Substitutions in a nanobody against a Pseudomonas DUF2513 protein

Our target is a DUF2513 domain-containing protein from Pseudomonas: MQRSETVAKTILELIIKHDGDGTGVFRSDLYSFAERELPRSLVQGDMAATVDYHLYLLEDAGFVNMVMGETEAEDESEDEDAMDSDYFMLTWAGHDYLDNK

Our starting nanobody, numbered sequentially along the chain, is: QVQLVETGGGLVQAGGSLRLSCAASGNTRGIELTGWYRQAPGKQRELVAAIFKNGRSFYADSVQGRFTISRDNAKNAVYLQMNSLTPEDTAVYFCNARQRAKDGGRVPEKYWGQGTQVTVSS

Modelled complex:
């Protein structure tokens, strides 16, 4: 999958726009927001895959923090949708990246 | 605690192939993301490929189409198939895993293997 600076910056902007109280934006909400905002020409595979790839790169670069959401797994079954409740917020470096610093 | 052990490194000629293995042991419940990183001498560590528990995978542009990441849940192992190797792929390859804790509101635990050397001769 190819890295897209346009997708990366759109994701950061979506986090800022929808993080009204500074507690972060859920991964599943970012999928929905990106579905409305990203041109289909920038989608590689599906929207969730495109968003997850860029979220991984952004977190690895130190531009966002990823915080785990609560899981429902109490016994042997692991919740495959646990990642949907992970949430994201910008770091200082992430803001600098958007501001071209 | 999770322990990660990389195997499969070695010396190979350009155009050749290698398969790296990352075996996880210990308390491996909740591992949801396993990645391969590499570090060449004098360079920063870089992402090569990563795979989620659900099978979704990602690749660095420099290896896309040549490398394939896969997983075997029964063996708690992740593999990196490396084809069409060039001398620029020479590096120490590290396995990294991210483990979800049951309690939310924390960053995931991150574990690193010791690394395995891959050397591609021209």
């Amino acid at each position: 999958m190819q890295r897209s600076e346009t997708v990366a910056k759109t994701i950061l902007e979506l986090i800022i726009k929808h993080d009204g109280d500074g507690t972060g934006v859920f991964r599943s909400d970012l999928y929905s927001f990106a579905e409305r905002e990203l041109p289909r020409s920038l989608v590689q595979g599906d929207m969730a895959a495109t968003v997850d790839y860029h979220l991984y790169l952004l977190e690895d670069a130190g531009f966002v923090n990823m915080v785990m959401g609560e899981t429902e797994a109490e016994d042997e079954s692991e919740d495959e949708d646990a990642m949907d409740s992970d949430y994201f917020m910008l770091t200082w470096a992430g803001h600098d990246y958007l501001d071209n610093k | 605690q999770v322990q990660l052990v990389e195997t499969g490194g070695g010396l190979v000629q350009a155009g050749g192939s290698l398969r790296l293995s990352c075996a996880a042991s210990g308390n491996t419940r909740g591992i949801e993301l396993t990645g391969w990183y590499r570090q060449a001498p004098g360079k920063q560590r870089e992402l090569v490929a990563a795979i989620f528990k659900n099978g979704r995978s990602f690749y660095a542009d420099s290896v896309q189409g040549r490398f394939t990441i896969s997983r075997d849940n029964a063996k708690n192992a992740v593999y990196l198939q490396m084809n069409s190797l060039t001398p620029e792929d020479t590096a120490v390859y590290f396995c990294n895993a991210r483990q979800r804790a049951k309690d939310g509101g924390r960053v995931p635990e991150k574990y690193w293997g010791q690394g395995t050397q891959v050397t591609v001769s021209s």

Every structure and binding outcome here comes from prediction, not from measurement.

We begin with R29H in CDR1, plus G105F and R106L in CDR3. The starting design, our first template, has no reliable placement on the target, so the old residues have no known partners. This variant is predicted to bind worse. Its placement is just as uncertain, leaving no contacts to explain why.

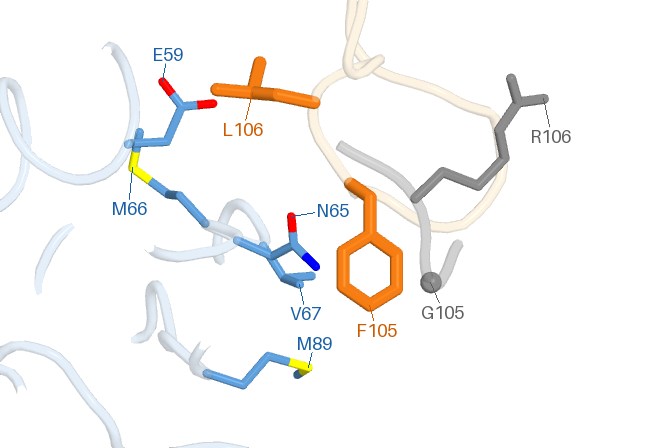
G105F and R106L near target Glu59, Asn65, Met66, Val67 and Met89, with the old binder overlaid on the new pose, old side chains gray, new ones orange and target residues blue. Each close-up shows one of several predicted models, with close polar atoms joined by dashes; the text follows the consensus of the predictions, so the two can differ.

Next, G104K gives a side chain to a CDR3 glycine with no known partner. Following G104K, the binder is predicted to hold about as tightly as the template. The lysine finds no lasting contact, which may be why. We keep the template.

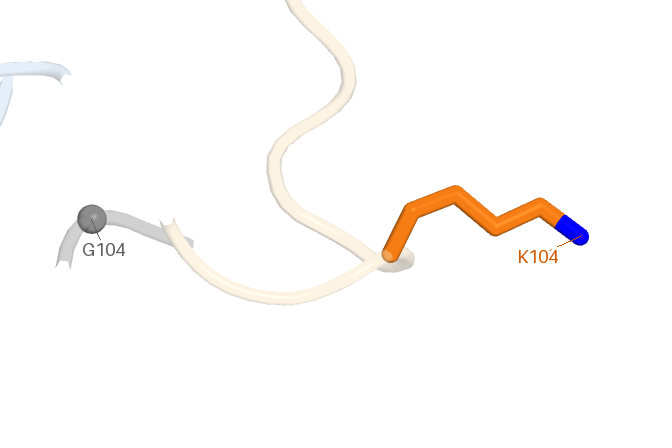
G104K, with the old binder overlaid on the new pose and no target residue close enough to draw.

Now A50D in CDR2 and G105D in CDR3 put negative charges at two positions whose contacts are unknown. We drop this variant, as it is predicted to bind worse. The target is rich in acidic residues, so repulsion is conceivable, but there is no dependable pose to check.

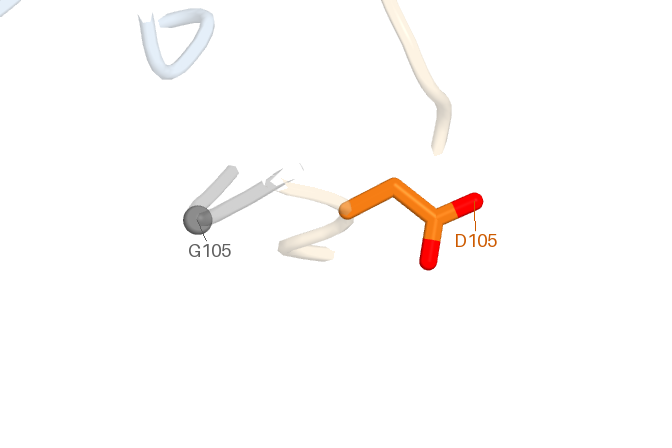
G105D, with the old binder overlaid on the new pose and no target residue close enough to draw.

P108I exchanges a CDR3 proline, again without established partners, for a branched hydrophobic residue. The P108I variant is expected to bind worse. The complex remains unsettled, and we cannot say why.

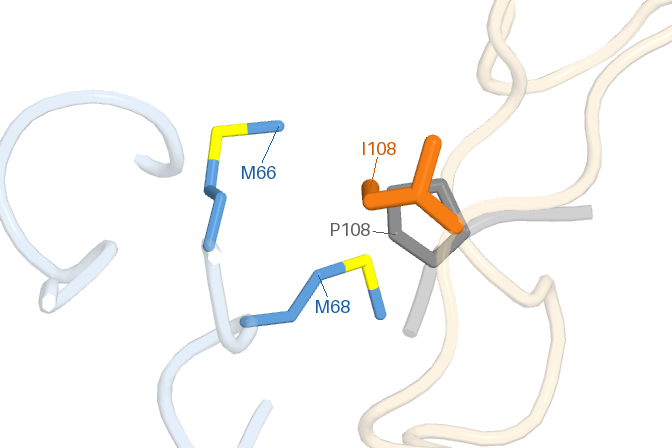
P108I beside target Met66 and Met68.

The next step pairs R56Y in CDR2 with P108L in CDR3, neither old residue having a known contact. Following these substitutions, the binder is expected to hold less tightly. The added hydrophobic surface brings no trustworthy pose, and we cannot apportion the loss.

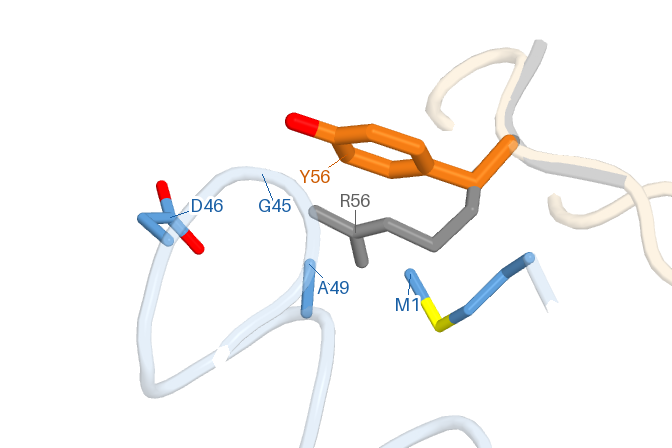
R56Y near target Met1, Gly45, Asp46 and Ala49, with the old binder overlaid on the new pose.

R98K, V107P and P108S all alter CDR3, still without contacts to guide us. This variant is dropped for weaker predicted binding. Moving a proline could reshape the loop, but the placement is too uncertain to tell.

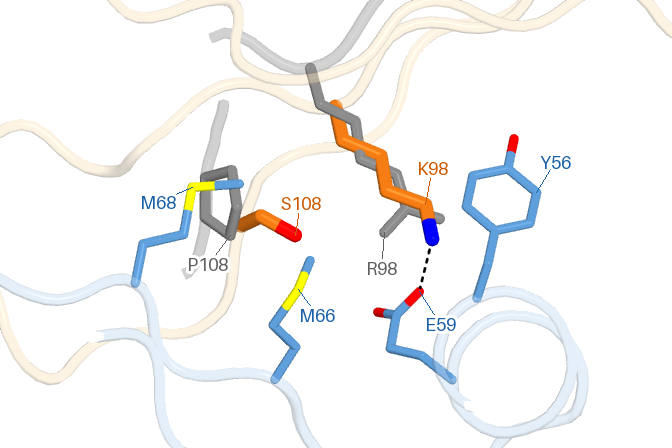
R98K and P108S near target Tyr56, Glu59, Met66 and Met68.

L33D turns a CDR1 leucine with no known partner into a small acid. The L33D variant is predicted to bind far better, and it becomes the template. We now have a pose to read, although Asp33 itself only grazes target Tyr56. So little contact does not explain so large a gain; perhaps aspartate changes how the loop sits, letting its neighbors engage.

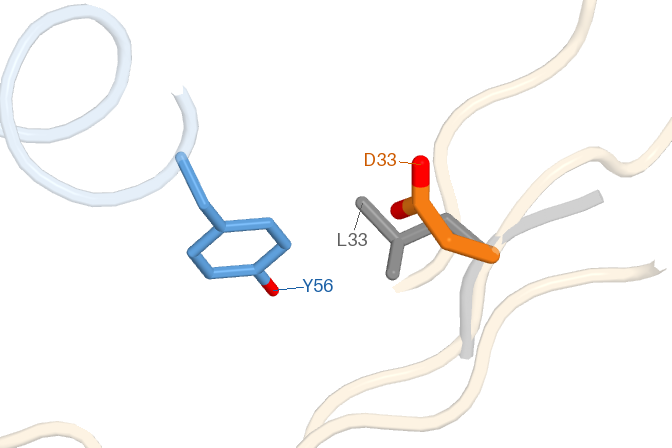
L33D beside target Tyr56.

Consider R98L in CDR3. Binder Arg98 rests against target Tyr56 and Met66 and forms a salt bridge with Glu59. Following R98L, the binder is predicted to hold less tightly, so arginine stays. Leucine just brushes Met66, while binder Glu32 and Arg56 lose their contacts with target Met68 and Ala48. This site seems to need both reach and positive charge, and leucine has neither.

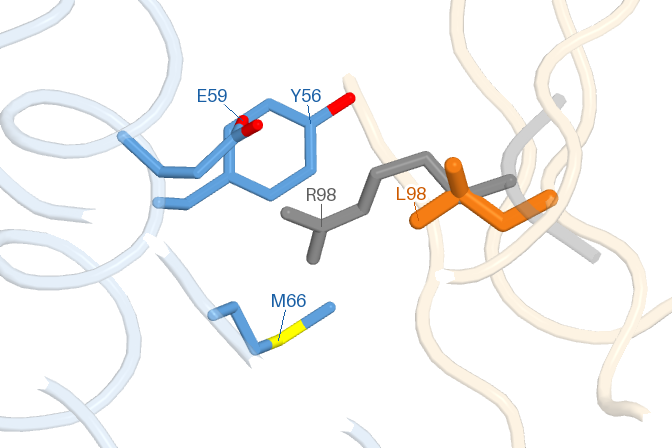
R98L with target Tyr56, Glu59 and Met66.

Now we combine E32N in CDR1, K53R in CDR2 and R98K in CDR3. Binder Glu32 lies against target Met68, Lys53 hydrogen-bonds to the backbone of target Glu76, and Arg98 has the contacts we just saw. This variant is a keeper, with better predicted binding, and becomes the template.

Asn32 retains Met68 and hydrogen-bonds to Glu76. Arg53 meets Met68, Glu76 and Met83 and forms a salt bridge with Asp86, though it sits near the target's positive Arg27. Lys98 preserves the Glu59 bridge and touches Met68. Elsewhere, binder Gly35, Asn54 and Asp61 gain contacts, while Tyr37 and Arg56 lose some. Replacing an acid near Glu76 with a neutral hydrogen-bond donor plausibly helps, but no substitution gets sole credit.

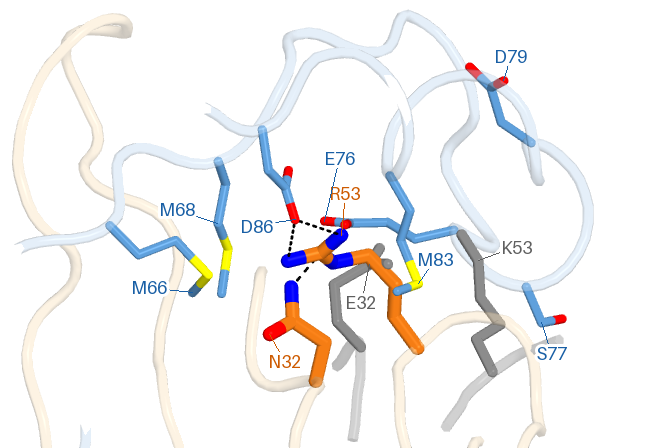
K53R and E32N among target Met66, Met68, Glu76, Met83 and Asp86.

G104R replaces a CDR3 glycine that now skims target Glu70. The variant is predicted to bind about equally, and the template stands. Arginine leans on Glu70 and forms a salt bridge, while binder Asn73 loses its hydrogen bond to target Asp75. A bridge between loops may gain little over contact with water.

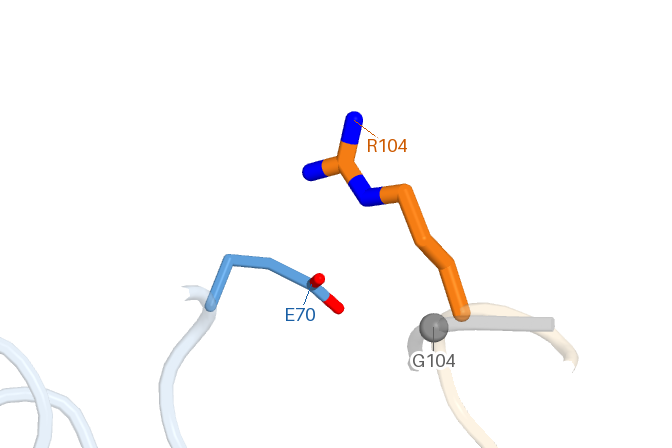
G104R beside target Glu70.

N54S shortens a CDR2 residue that rests on target Met83. Following N54S, predicted binding is about as tight as the template's, and we do not adopt it. Serine only brushes Ser77 and Met83, and the Asn73 hydrogen bond is again lost. Neither that bond nor snug packing here appears essential.

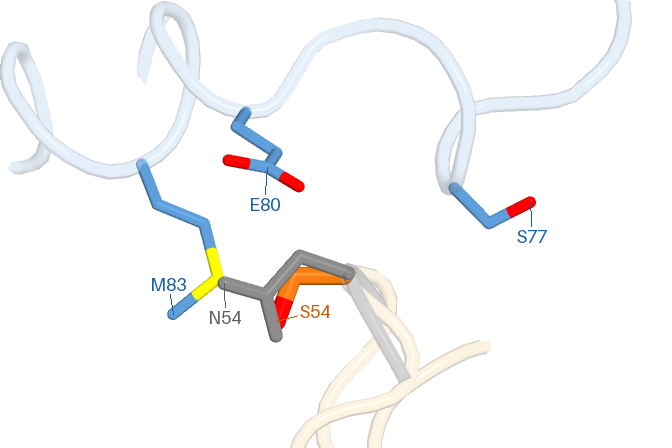
N54S near target Ser77, Glu80 and Met83.

Next come F52M in CDR2 and V107W in CDR3. Binder Phe52 sits against target Asp52, Tyr56 and Met83, and Val107 against target Asn65. The prediction is no gain, no loss, so the template stays. Methionine retains only Met83, whereas tryptophan spreads over Asn65, Val67 and Met89. Binder Arg56 and Arg106 gain contacts, and Asn73 loses its bond. The changes may offset each other, or each may matter little.

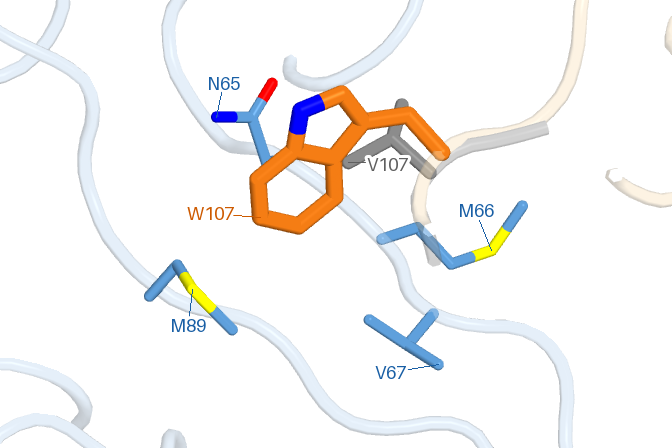
V107W with target Asn65, Met66, Val67 and Met89.

R106K swaps one positive residue for another in CDR3, where arginine hardly reaches target Val67. The variant is expected to bind about equally and is not carried forward. Lysine makes the same faint contact, suggesting a peripheral position. The backbone hydrogen bond from binder Gly35 to target Tyr56 disappears at no evident cost.

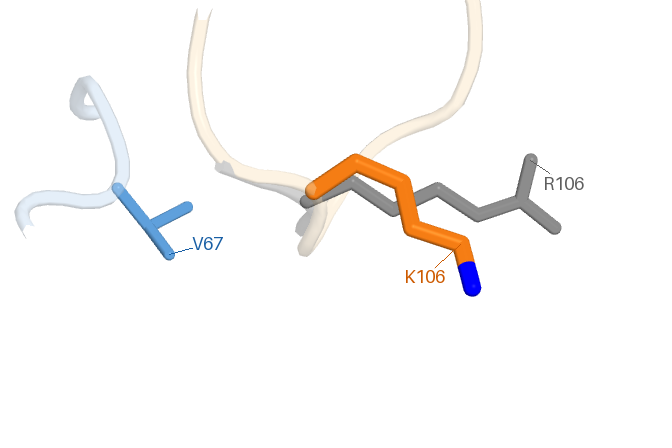
R106K beside target Val67.

N96H, G105D and K110R all fall in CDR3. Binder Asn96 hydrogen-bonds to target Tyr56, Gly105 skims Val67 and Tyr87, and Lys110 forms a salt bridge with Glu59. Following these substitutions, predicted binding is looser, and we keep the template.

Yet His96 retains the hydrogen bond and adds packing on Tyr56, Asp105 makes the same light contacts, and Arg110 keeps the bridge while also bonding to the Glu59 backbone. The Gly35 bond goes, but that was harmless a moment ago. The contacts leave this loss unexplained. Every variant so far that replaces Gly105 fares worse, so its flexibility may matter, though it has never changed alone.

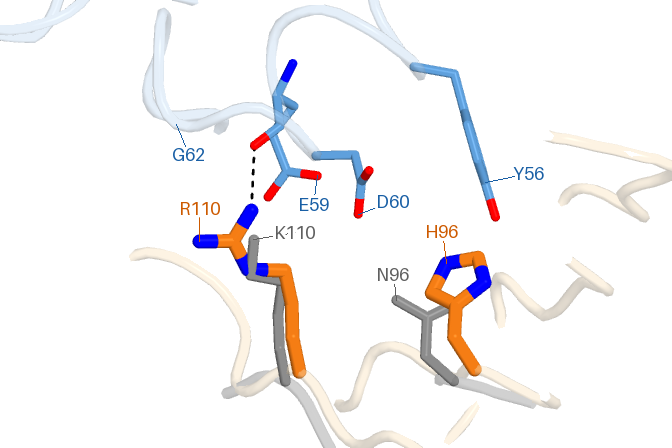
K110R and N96H near target Tyr56, Glu59, Asp60 and Gly62.

F52D puts an acid in CDR2, where the phenylalanine covers target Asp52, Tyr56 and Met83. We drop this variant, whose predicted binding is far worse. The binder's new aspartate still touches Met83 but sits close to the target's own Asp52. Binder Gly35 and Asn96 lose their hydrogen bonds to Tyr56 and Asn73 loses its bond to Asp75, while Arg106 picks up Met68 and Glu70. Methionine also gave up the ring's contacts and was tolerated, albeit alongside V107W, so the likelier culprit is negative charge facing negative charge.

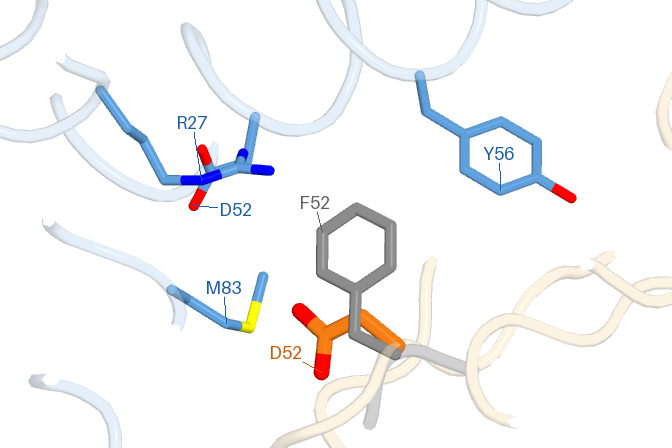
F52D among target Arg27, Asp52, Tyr56 and Met83.

R53K restores the original CDR2 lysine. Binder Arg53 touches target Met68, Glu76 and Met83 and bridges to Asp86, close to Arg27. The R53K variant is predicted to bind about equally, so arginine stays. Lysine keeps the Asp86 bridge and lies against Ala82 and Met83. Binder Tyr37 and Arg56 regain contacts as Gly35, Asp61 and Asn73 lose theirs. Either positive residue seems to serve, suggesting that K53R was not the main source of the earlier gain.

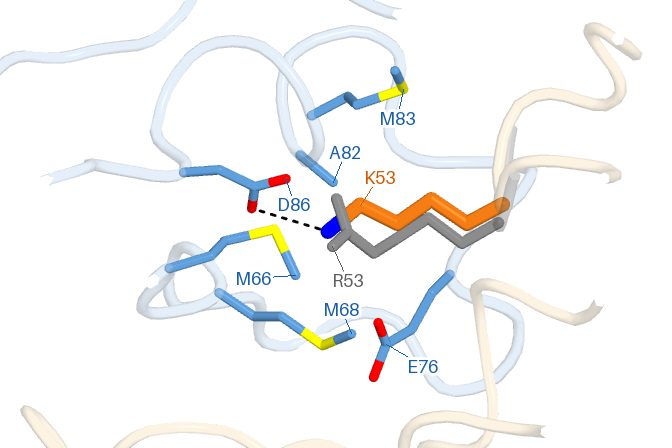
R53K near target Met68, Glu76, Ala82, Met83 and Asp86.

D103I and P108A return us to CDR3. Binder Asp103 has no lasting contact, while Pro108 rests on target Met66 and Met68. Following this pair, the binder is predicted to hold more tightly, and we carry both forward.

Ile103 has no steady partner either. Ala108 keeps Met68 and forms a backbone-to-backbone hydrogen bond with Met66. Binder Lys98 now settles against target Tyr56 and Glu59, and Asn54 against Glu80. Unlike proline, alanine has a backbone NH to offer the target's strand. So do isoleucine, leucine and serine, but those appeared in losing variants built on a template without a settled pose, so context or size may matter. Removing the acid at 103 could also contribute.

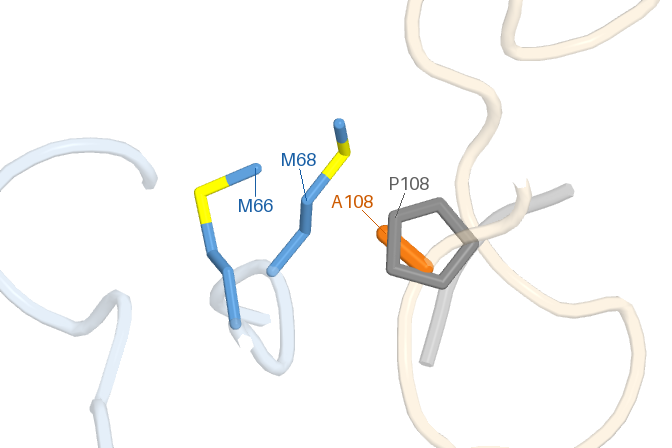
P108A beside target Met66 and Met68.

That gives us the best design overall, carrying E32N, L33D, K53R, R98K, D103I and P108A. It is predicted to bind far better than the start, with a confidently modelled interface: QVQLVETGGGLVQAGGSLRLSCAASGNTRGINDTGWYRQAPGKQRELVAAIFRNGRSFYADSVQGRFTISRDNAKNAVYLQMNSLTPEDTAVYFCNAKQRAKIGGRVAEKYWGQGTQVTVSS

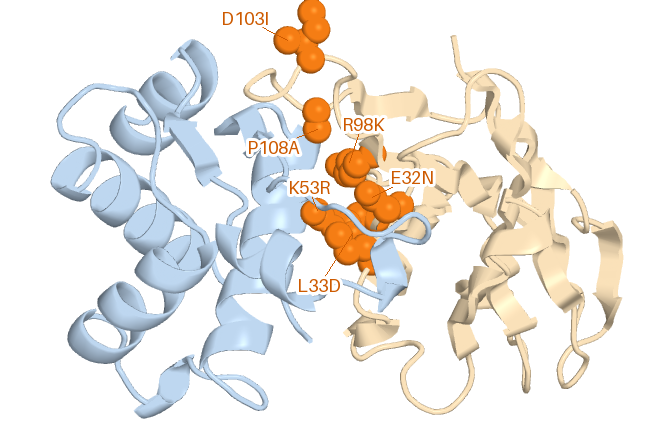
The whole final complex, with the target pale blue, the binder pale orange and side chains that differ from the start as orange spheres.

So what does this target want? The predictions favor covering the helix around its Tyr56 with aromatic and hydrophobic side chains, here binder Tyr37, Leu47, Ala50, Phe52 and Phe58, with Asn96 adding hydrogen bonds. They favor long positive residues facing the surrounding acids: binder 98 and 110 at target Glu59, 53 at Asp86, 56 at Asp52 and 100 at Glu76. Several of these roles rest on the modelled structure alone.

Aspartate at binder 33 gives the largest predicted gain, for reasons the contacts leave open. Asparagine at 32, and alanine at 108 pairing with the target's Met66 backbone, are favored as parts of combinations. The predictions argue against an acid at 52 and leucine at 98, and more tentatively against replacing Gly105. The changes tried at 54, 104 and 106 on the settled pose make little difference, reminding us that an extra contact need not improve predicted binding.